Student: What chemical problem does this site pose?

Tutor: The target, a Tat pathway signal sequence domain protein from Rhodobacterales, offers a strand edge where greasy and charged side chains sit close together. A binder has to pair with that backbone while accommodating both. All structures and effects on binding here are computed predictions, not measurements.

Student: The target sequence is: MTRTIALASAALVAAWAAGPAAAQEELGPRLSIELNAAETDAGSCKLSFVVMNGHPTAIDRAVFETVLFDAEGQVDRLTLFDFGALPAGRTRVRQFVIPETGCDGLGRVLFNGAETCEAGDLGAGACEADLRLETRTGIEVSG

The starting minibinder, our first baseline, is: EYIFPETLGGYTLYIPKSSPKKIDKYQKFFEEFVKTGYYPKLLLDDDDDDDDDVLIIIYKNNNIVFQYQRL

Structure prediction before any mutation:
Amino acid sequence: MTRTIALASAALVAAWAAGPAAAQEELGPRLSIELNAAETDAGSCKLSFVVMNGHPTAIDRAVFETVLFDAEGQVDRLTLFDFGALPAGRTRVRQFVIPETGCDGLGRVLFNGAETCEAGDLGAGACEADLRLETRTGIEVSG
Amino acid sequence: EYIFPETLGGYTLYIPKSSPKKIDKYQKFFEEFVKTGYYPKLLLDDDDDDDDDVLIIIYKNNNIVFQYQRL
């Protein structure tokens, strides 16, 4: 049973107009991870990720292996980001602190794979399937 | 807050945040990593259903080479 459309059906007024043909696009059955902000604080870099789980059911735990590159493009360190539980159809914000570097010292975050993906019937591949990565910062995010 | 000196090759385990109950687990993780060069899956698998904040950092010499964070 899919409950992805429960609140989107209130478009009764514009049924005749061509406007409803451009109805908001759903994410689809994938995770979307956006590096939304990066803030240097006391010599550390705080990364804020906005995560959306577009799968029809929850992911109970998602841990990603990531590789951080410095501003010169060299590998800086390996970091495991534990995003925890990601409820279906919900947006969550997850923040992580990268010690001993300001944000201007980070050039890229590489999502190197899901170290842990507890996704029930979705299967262990759900955390990486069609993974969408975005950034609103000067730090590149790739996978 | 815990600091564990090297067992091989200039590594140090630093644990700024953790439940006291889990320190032994992270020390075993560190020893296995130093011995093999691979991160054991036991740290990340199944007994982290606690809500405790976790931050662990592994240094080689004076450089961070690994960290794990759960908020």

How does it sit?

Tutor: Binder strand 4 pairs with the backbone of target L78, L80 and D82. Every replacement is in the binder.

Student: Is the V65A, F66Y, Y68R variant predicted to bind worse?

Tutor: Yes, far worse. In the baseline, F66 rests on target L78 and L80, Y68 hydrogen-bonds to target R61 and D82, and V65 pairs with L78's backbone. The variant has no reliable placement. Arginine near R61 may be repelled, but no replacement is isolated.

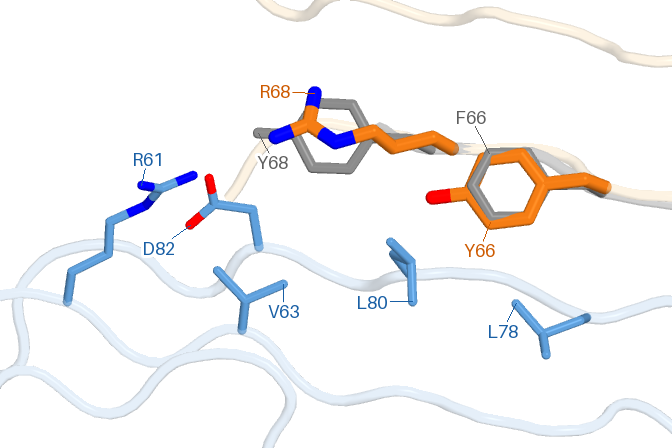
Y68R and F66Y overlaid on the earlier pose near target R61, L78, L80 and D82, with old side chains gray, new ones orange and target residues blue. Each close-up shows one of several predicted models, with close polar atoms joined by dashes; a bond that most other predictions lack is treated as absent in the text.

Student: Is Y59E, Y68H, Q69D a stronger binder in the predictions?

Tutor: No, much weaker, and its position is uncertain. Binder Y59, on strand 3, hydrogen-bonds to target E100, and Q69 lies against target F96. Acids plausibly suit neither an acidic nor an aromatic neighbour, though losing Y68 could also matter.

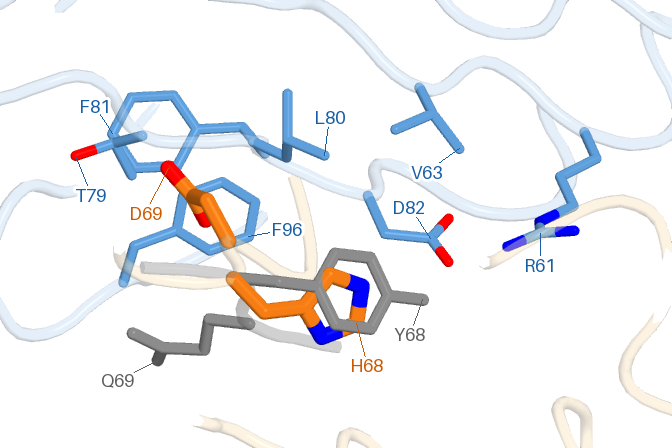
Q69D and Y68H overlaid on the earlier pose near target R61, D82 and F96.

Student: What is the expected effect of E6S, E31K, Q69L?

Tutor: Weaker binding, with no trustworthy pose. Binder E6 and E31 have no steady target contact. Leucine cannot make Q69's hydrogen bond to the backbone of target V97, but we cannot single it out.

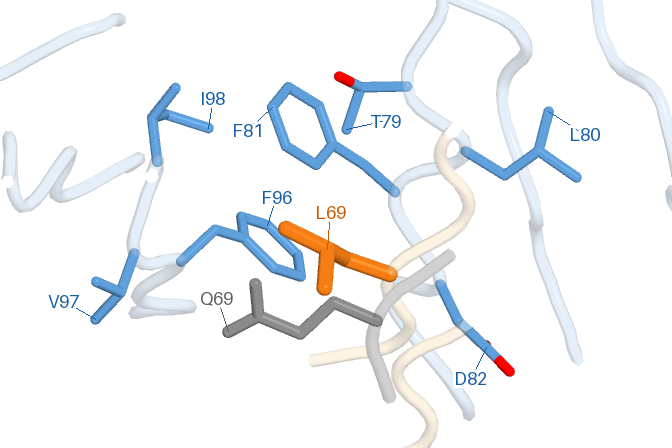
Q69L overlaid on the earlier pose near target T79, F96, V97 and I98.

Student: After Y68A, R70H, L71E, how well does it bind?

Tutor: Probably far less well; the prediction cannot place it firmly. Alanine removes the ring covering target L80 and D82, a plausible cost. Binder R70 also loses its side chain against D82, while L71 only grazes target Q95.

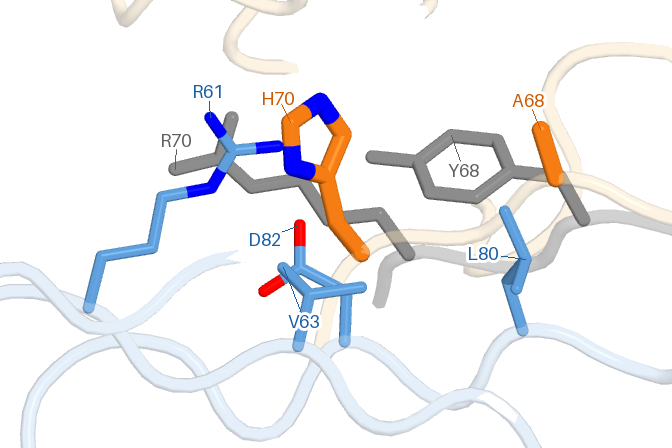
Y68A and R70H overlaid on the earlier pose near target R61, L80 and D82.

Student: Is Y39R, I64Y, F66M predicted to be worse than the baseline?

Tutor: Yes, worse, and the pose is doubtful. Binder Y39, in a loop, and F66 both cover target L78, while I64 nestles against target R77, P99 and E100. Reshaping all this nonpolar contact may spoil the fit.

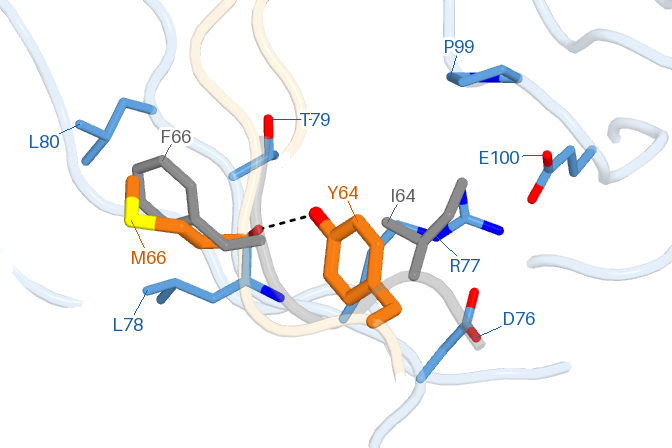
I64Y and F66M near target R77, L78, L80, P99 and E100.

Student: Will Y59E, I64Y, Q67E bind worse?

Tutor: Far worse, the prediction says, with no settled pose. Binder Q67 hydrogen-bonds to target R77 and leans on T79. Glutamate might seem to suit R77, but it arrives with a bulkier residue 64 and an acid facing target E100.

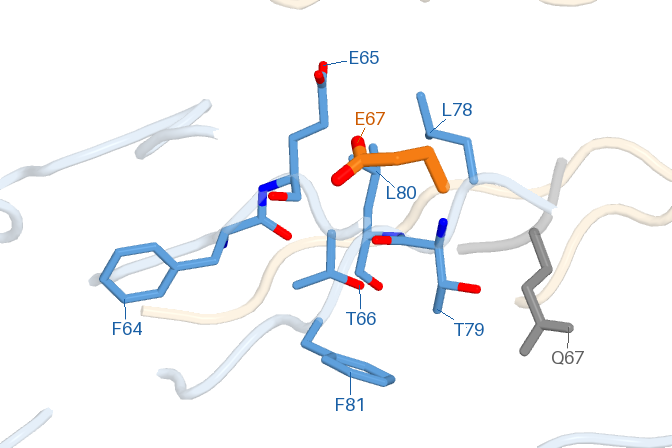
Q67E overlaid on the earlier pose near target L78, T79 and L80.

Student: Is D48W, I57V, I64Y computed to be stronger?

Tutor: No, weaker, and not dependably placed. Binder D48 has no steady contact and I57 just brushes target P99. Every variant with I64Y has lost ground, suggesting a ring fits poorly there, though it never comes alone.

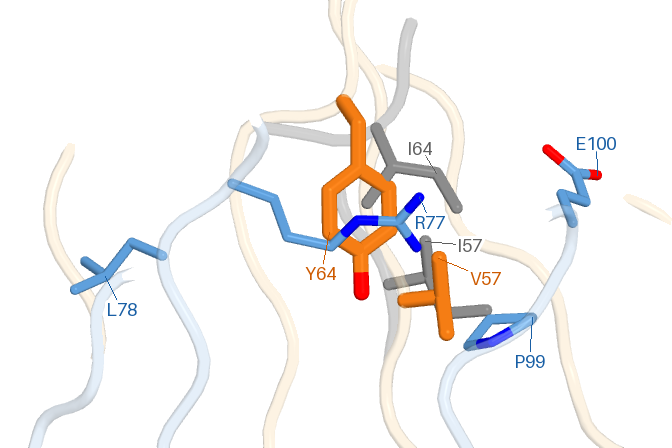
I64Y and I57V near target R77, P99 and E100.

Student: What should I expect from I3V, V54I, I57Q?

Tutor: Much weaker predicted binding, with an uncertain pose. Of these binder residues only I57 reaches the target, lightly, so contacts don't explain it. Polar glutamine might unsettle the binder's own sheet.

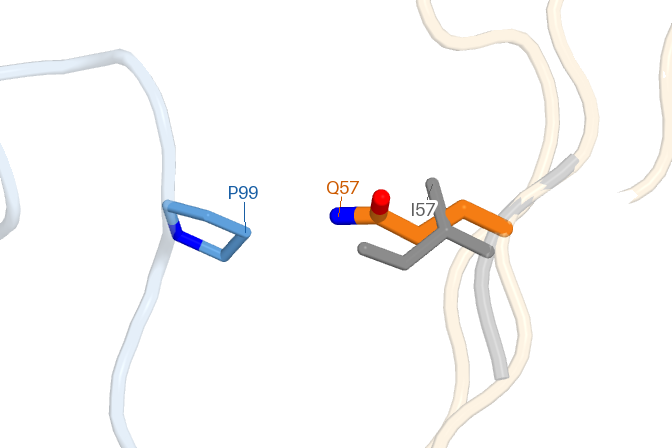
I57Q overlaid on the earlier pose near target P99.

Student: How well does it bind after Y59K?

Tutor: Probably far better. Tyrosine's hydrogen bond and packing with target E100 give way to a salt bridge. This replacement comes alone, so the gain is its own, presumably from complementary charge. It becomes the baseline.

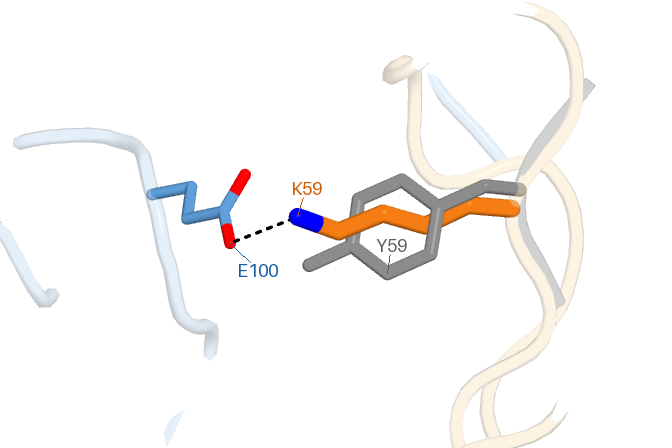
Y59K beside target E100.

Student: Is V65H worse than that baseline?

Tutor: Yes, far worse in the prediction. Binder V65 pairs with the backbone of target L78; with histidine, the pose becomes unreliable. Branched valine favors strand geometry, which may be what this pairing needs.

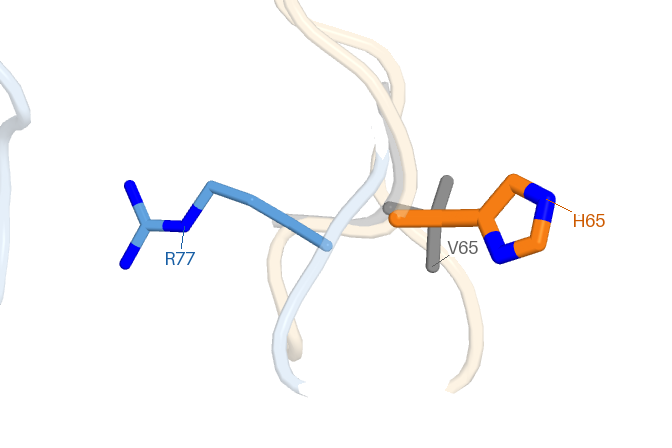
V65H near target R77.

Student: Is D53N going to bind worse?

Tutor: No, about equally, as modelled. Neither side chain at this loop position steadily touches the target. A backbone hydrogen bond from binder L42 to target E115 disappears without evident cost. The baseline stays.

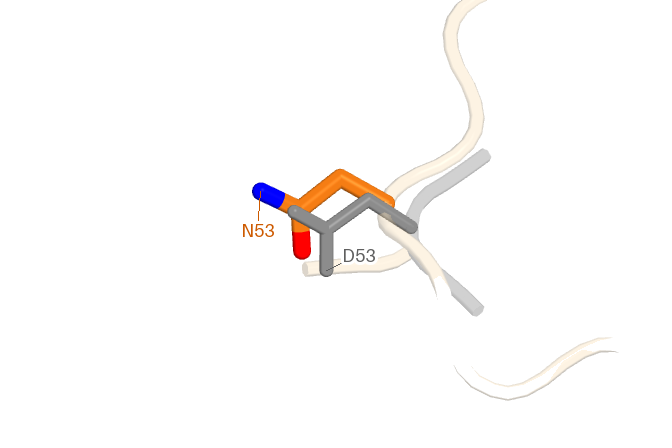
D53N, with no target residue close enough to draw.

Student: Is L44I, Q69L, L71A a stronger binder?

Tutor: Yes, it is predicted stronger, and all are carried forward. Binder L69 keeps its backbone pairing and trades the hydrogen bond to target V97 for a nonpolar seat on T79, F96 and I98. A71, where leucine hardly touched, extends the pairing at target D82 and meets R94 and F96. Loop residue 44, lacking steady contact in the baseline, now rests on target R61 and hydrogen-bonds to it. Credit cannot be divided, and Q69L's earlier setback evidently depends on its context.

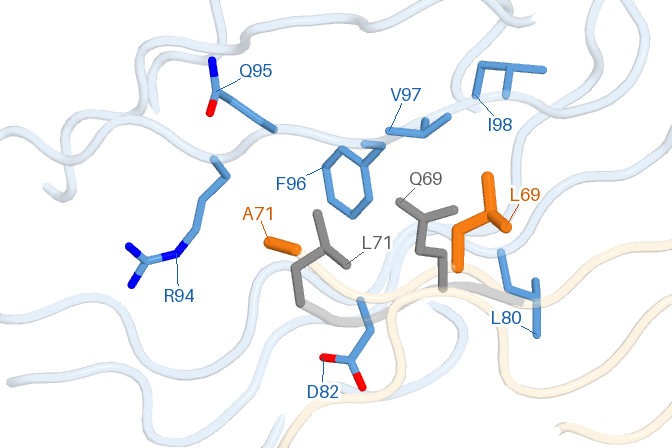
Q69L and L71A near target D82, R94, F96 and I98.

Student: What is the expected effect of P5L, S19L, N63K?

Tutor: Essentially none, so the baseline stays. Binder positions 5 and 19 remain out of contact, K63 only skims target D76, and I44's hydrogen bond to target R61 is lost.

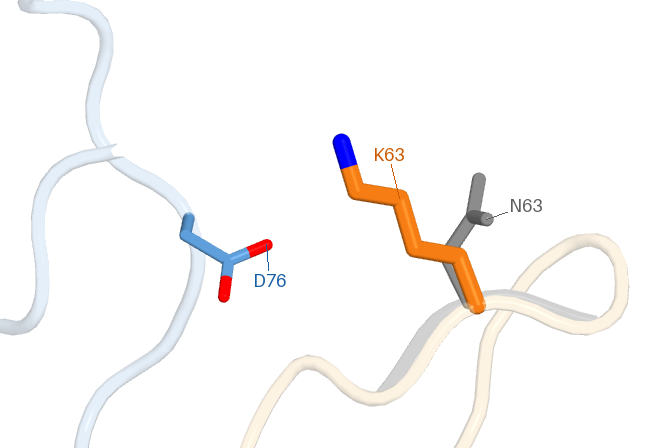
N63K near target D76.

Student: And after I57T, K59F, F66L?

Tutor: It probably binds far less well. Binder F59 forfeits the salt bridge to target E100, L66 reaches target L78 but no longer L80, and T57 leaves target P99. L69 also slips off target I98. The lost charge is a likely contributor, given Y59K.

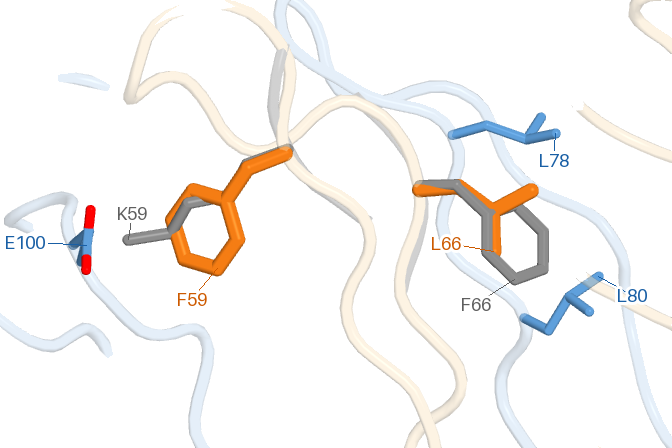
F66L and K59F near target L78, L80 and E100.

Student: Is Y39K, D53N, V65I worse than the baseline?

Tutor: No, it is predicted better and becomes the baseline. Binder K39 gives up tyrosine's contact with target L78, N53 stays out of contact, and I65 keeps the backbone pairing with L78. Binder I44 gains target V63 but loses its hydrogen bond to R61. These contacts don't clearly explain the gain; perhaps isoleucine steadies the strand, or the added positive charge helps.

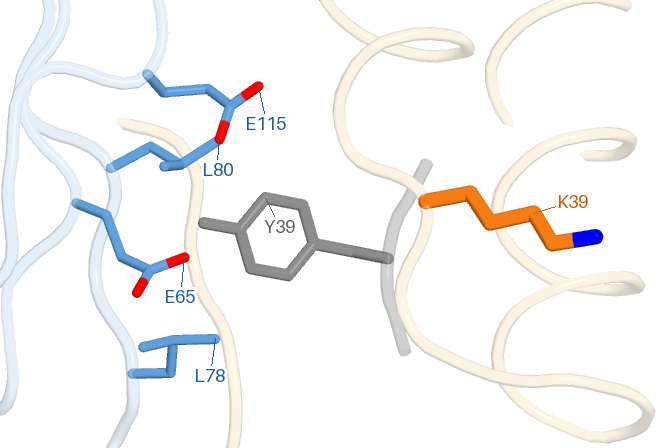
Y39K near target E65, L78, L80 and E115.

Student: Does N63K alone bind worse?

Tutor: No, about equally by prediction, and it is not kept. Asparagine has no steady contact, while lysine forms a salt bridge with target D76. Perhaps that pair is too exposed to water to add much.

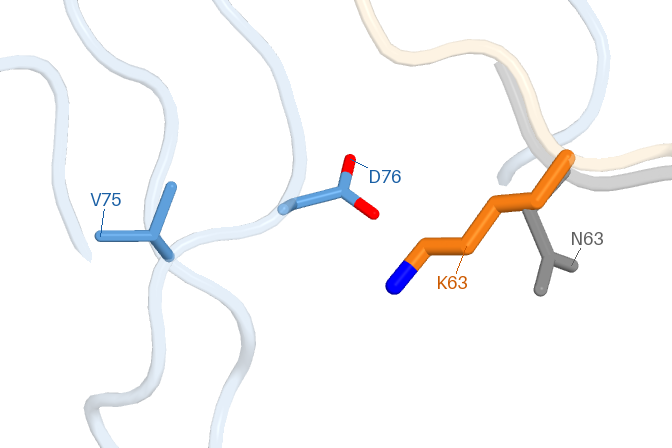
N63K near target V75 and D76.

Student: Is Y38P, L43P, V54I stronger?

Tutor: No, it is expected to be far weaker. None of these binder loop residues had steady contact; now P38 grazes target L78 and I54 rests on target P99. That doesn't explain the drop, though prolines may distort the loop.

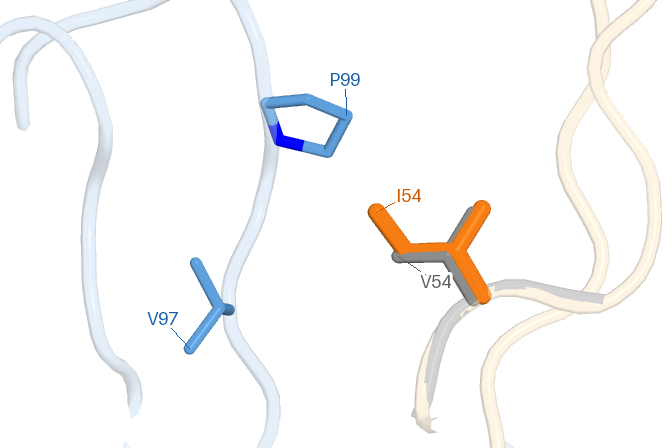
V54I near target V97 and P99.

Student: Which design is best overall?

Tutor: The one carrying Y39K, L44I, D53N, Y59K, V65I, Q69L and L71A, predicted to bind far better than the start, with a confident interface: EYIFPETLGGYTLYIPKSSPKKIDKYQKFFEEFVKTGYKPKLLIDDDDDDDDNVLIIIKKNNNIIFQYLRA

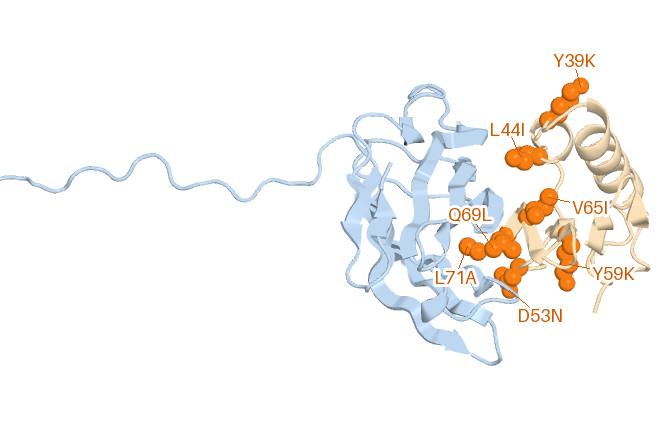
The whole final complex, target pale blue and binder pale orange, with side chains that differ from the start as orange spheres.

Student: So what does this target want?

Tutor: The predictions favor a binder strand paired with target L78, L80 and D82, with branched valine or isoleucine at binder position 65. The clearest gain is lysine at binder 59, facing target E100, whereas a salt bridge to target D76 adds nothing evident.

With less certainty, since these positions change only in groups, they favor isoleucine at binder 64 by target P99, phenylalanine at 66 over L78 and L80, glutamine at 67 for R77 and T79, and tyrosine at 68 and arginine at 70 for D82. Leucine at 69 and alanine at 71 suit target F96, and isoleucine at 44 suits R61 and V63.

They disfavor histidine at binder 65 and, more tentatively, an acid or phenylalanine at 59, tyrosine at 64, losing the rings at 66 or 68, and prolines at 38 and 43.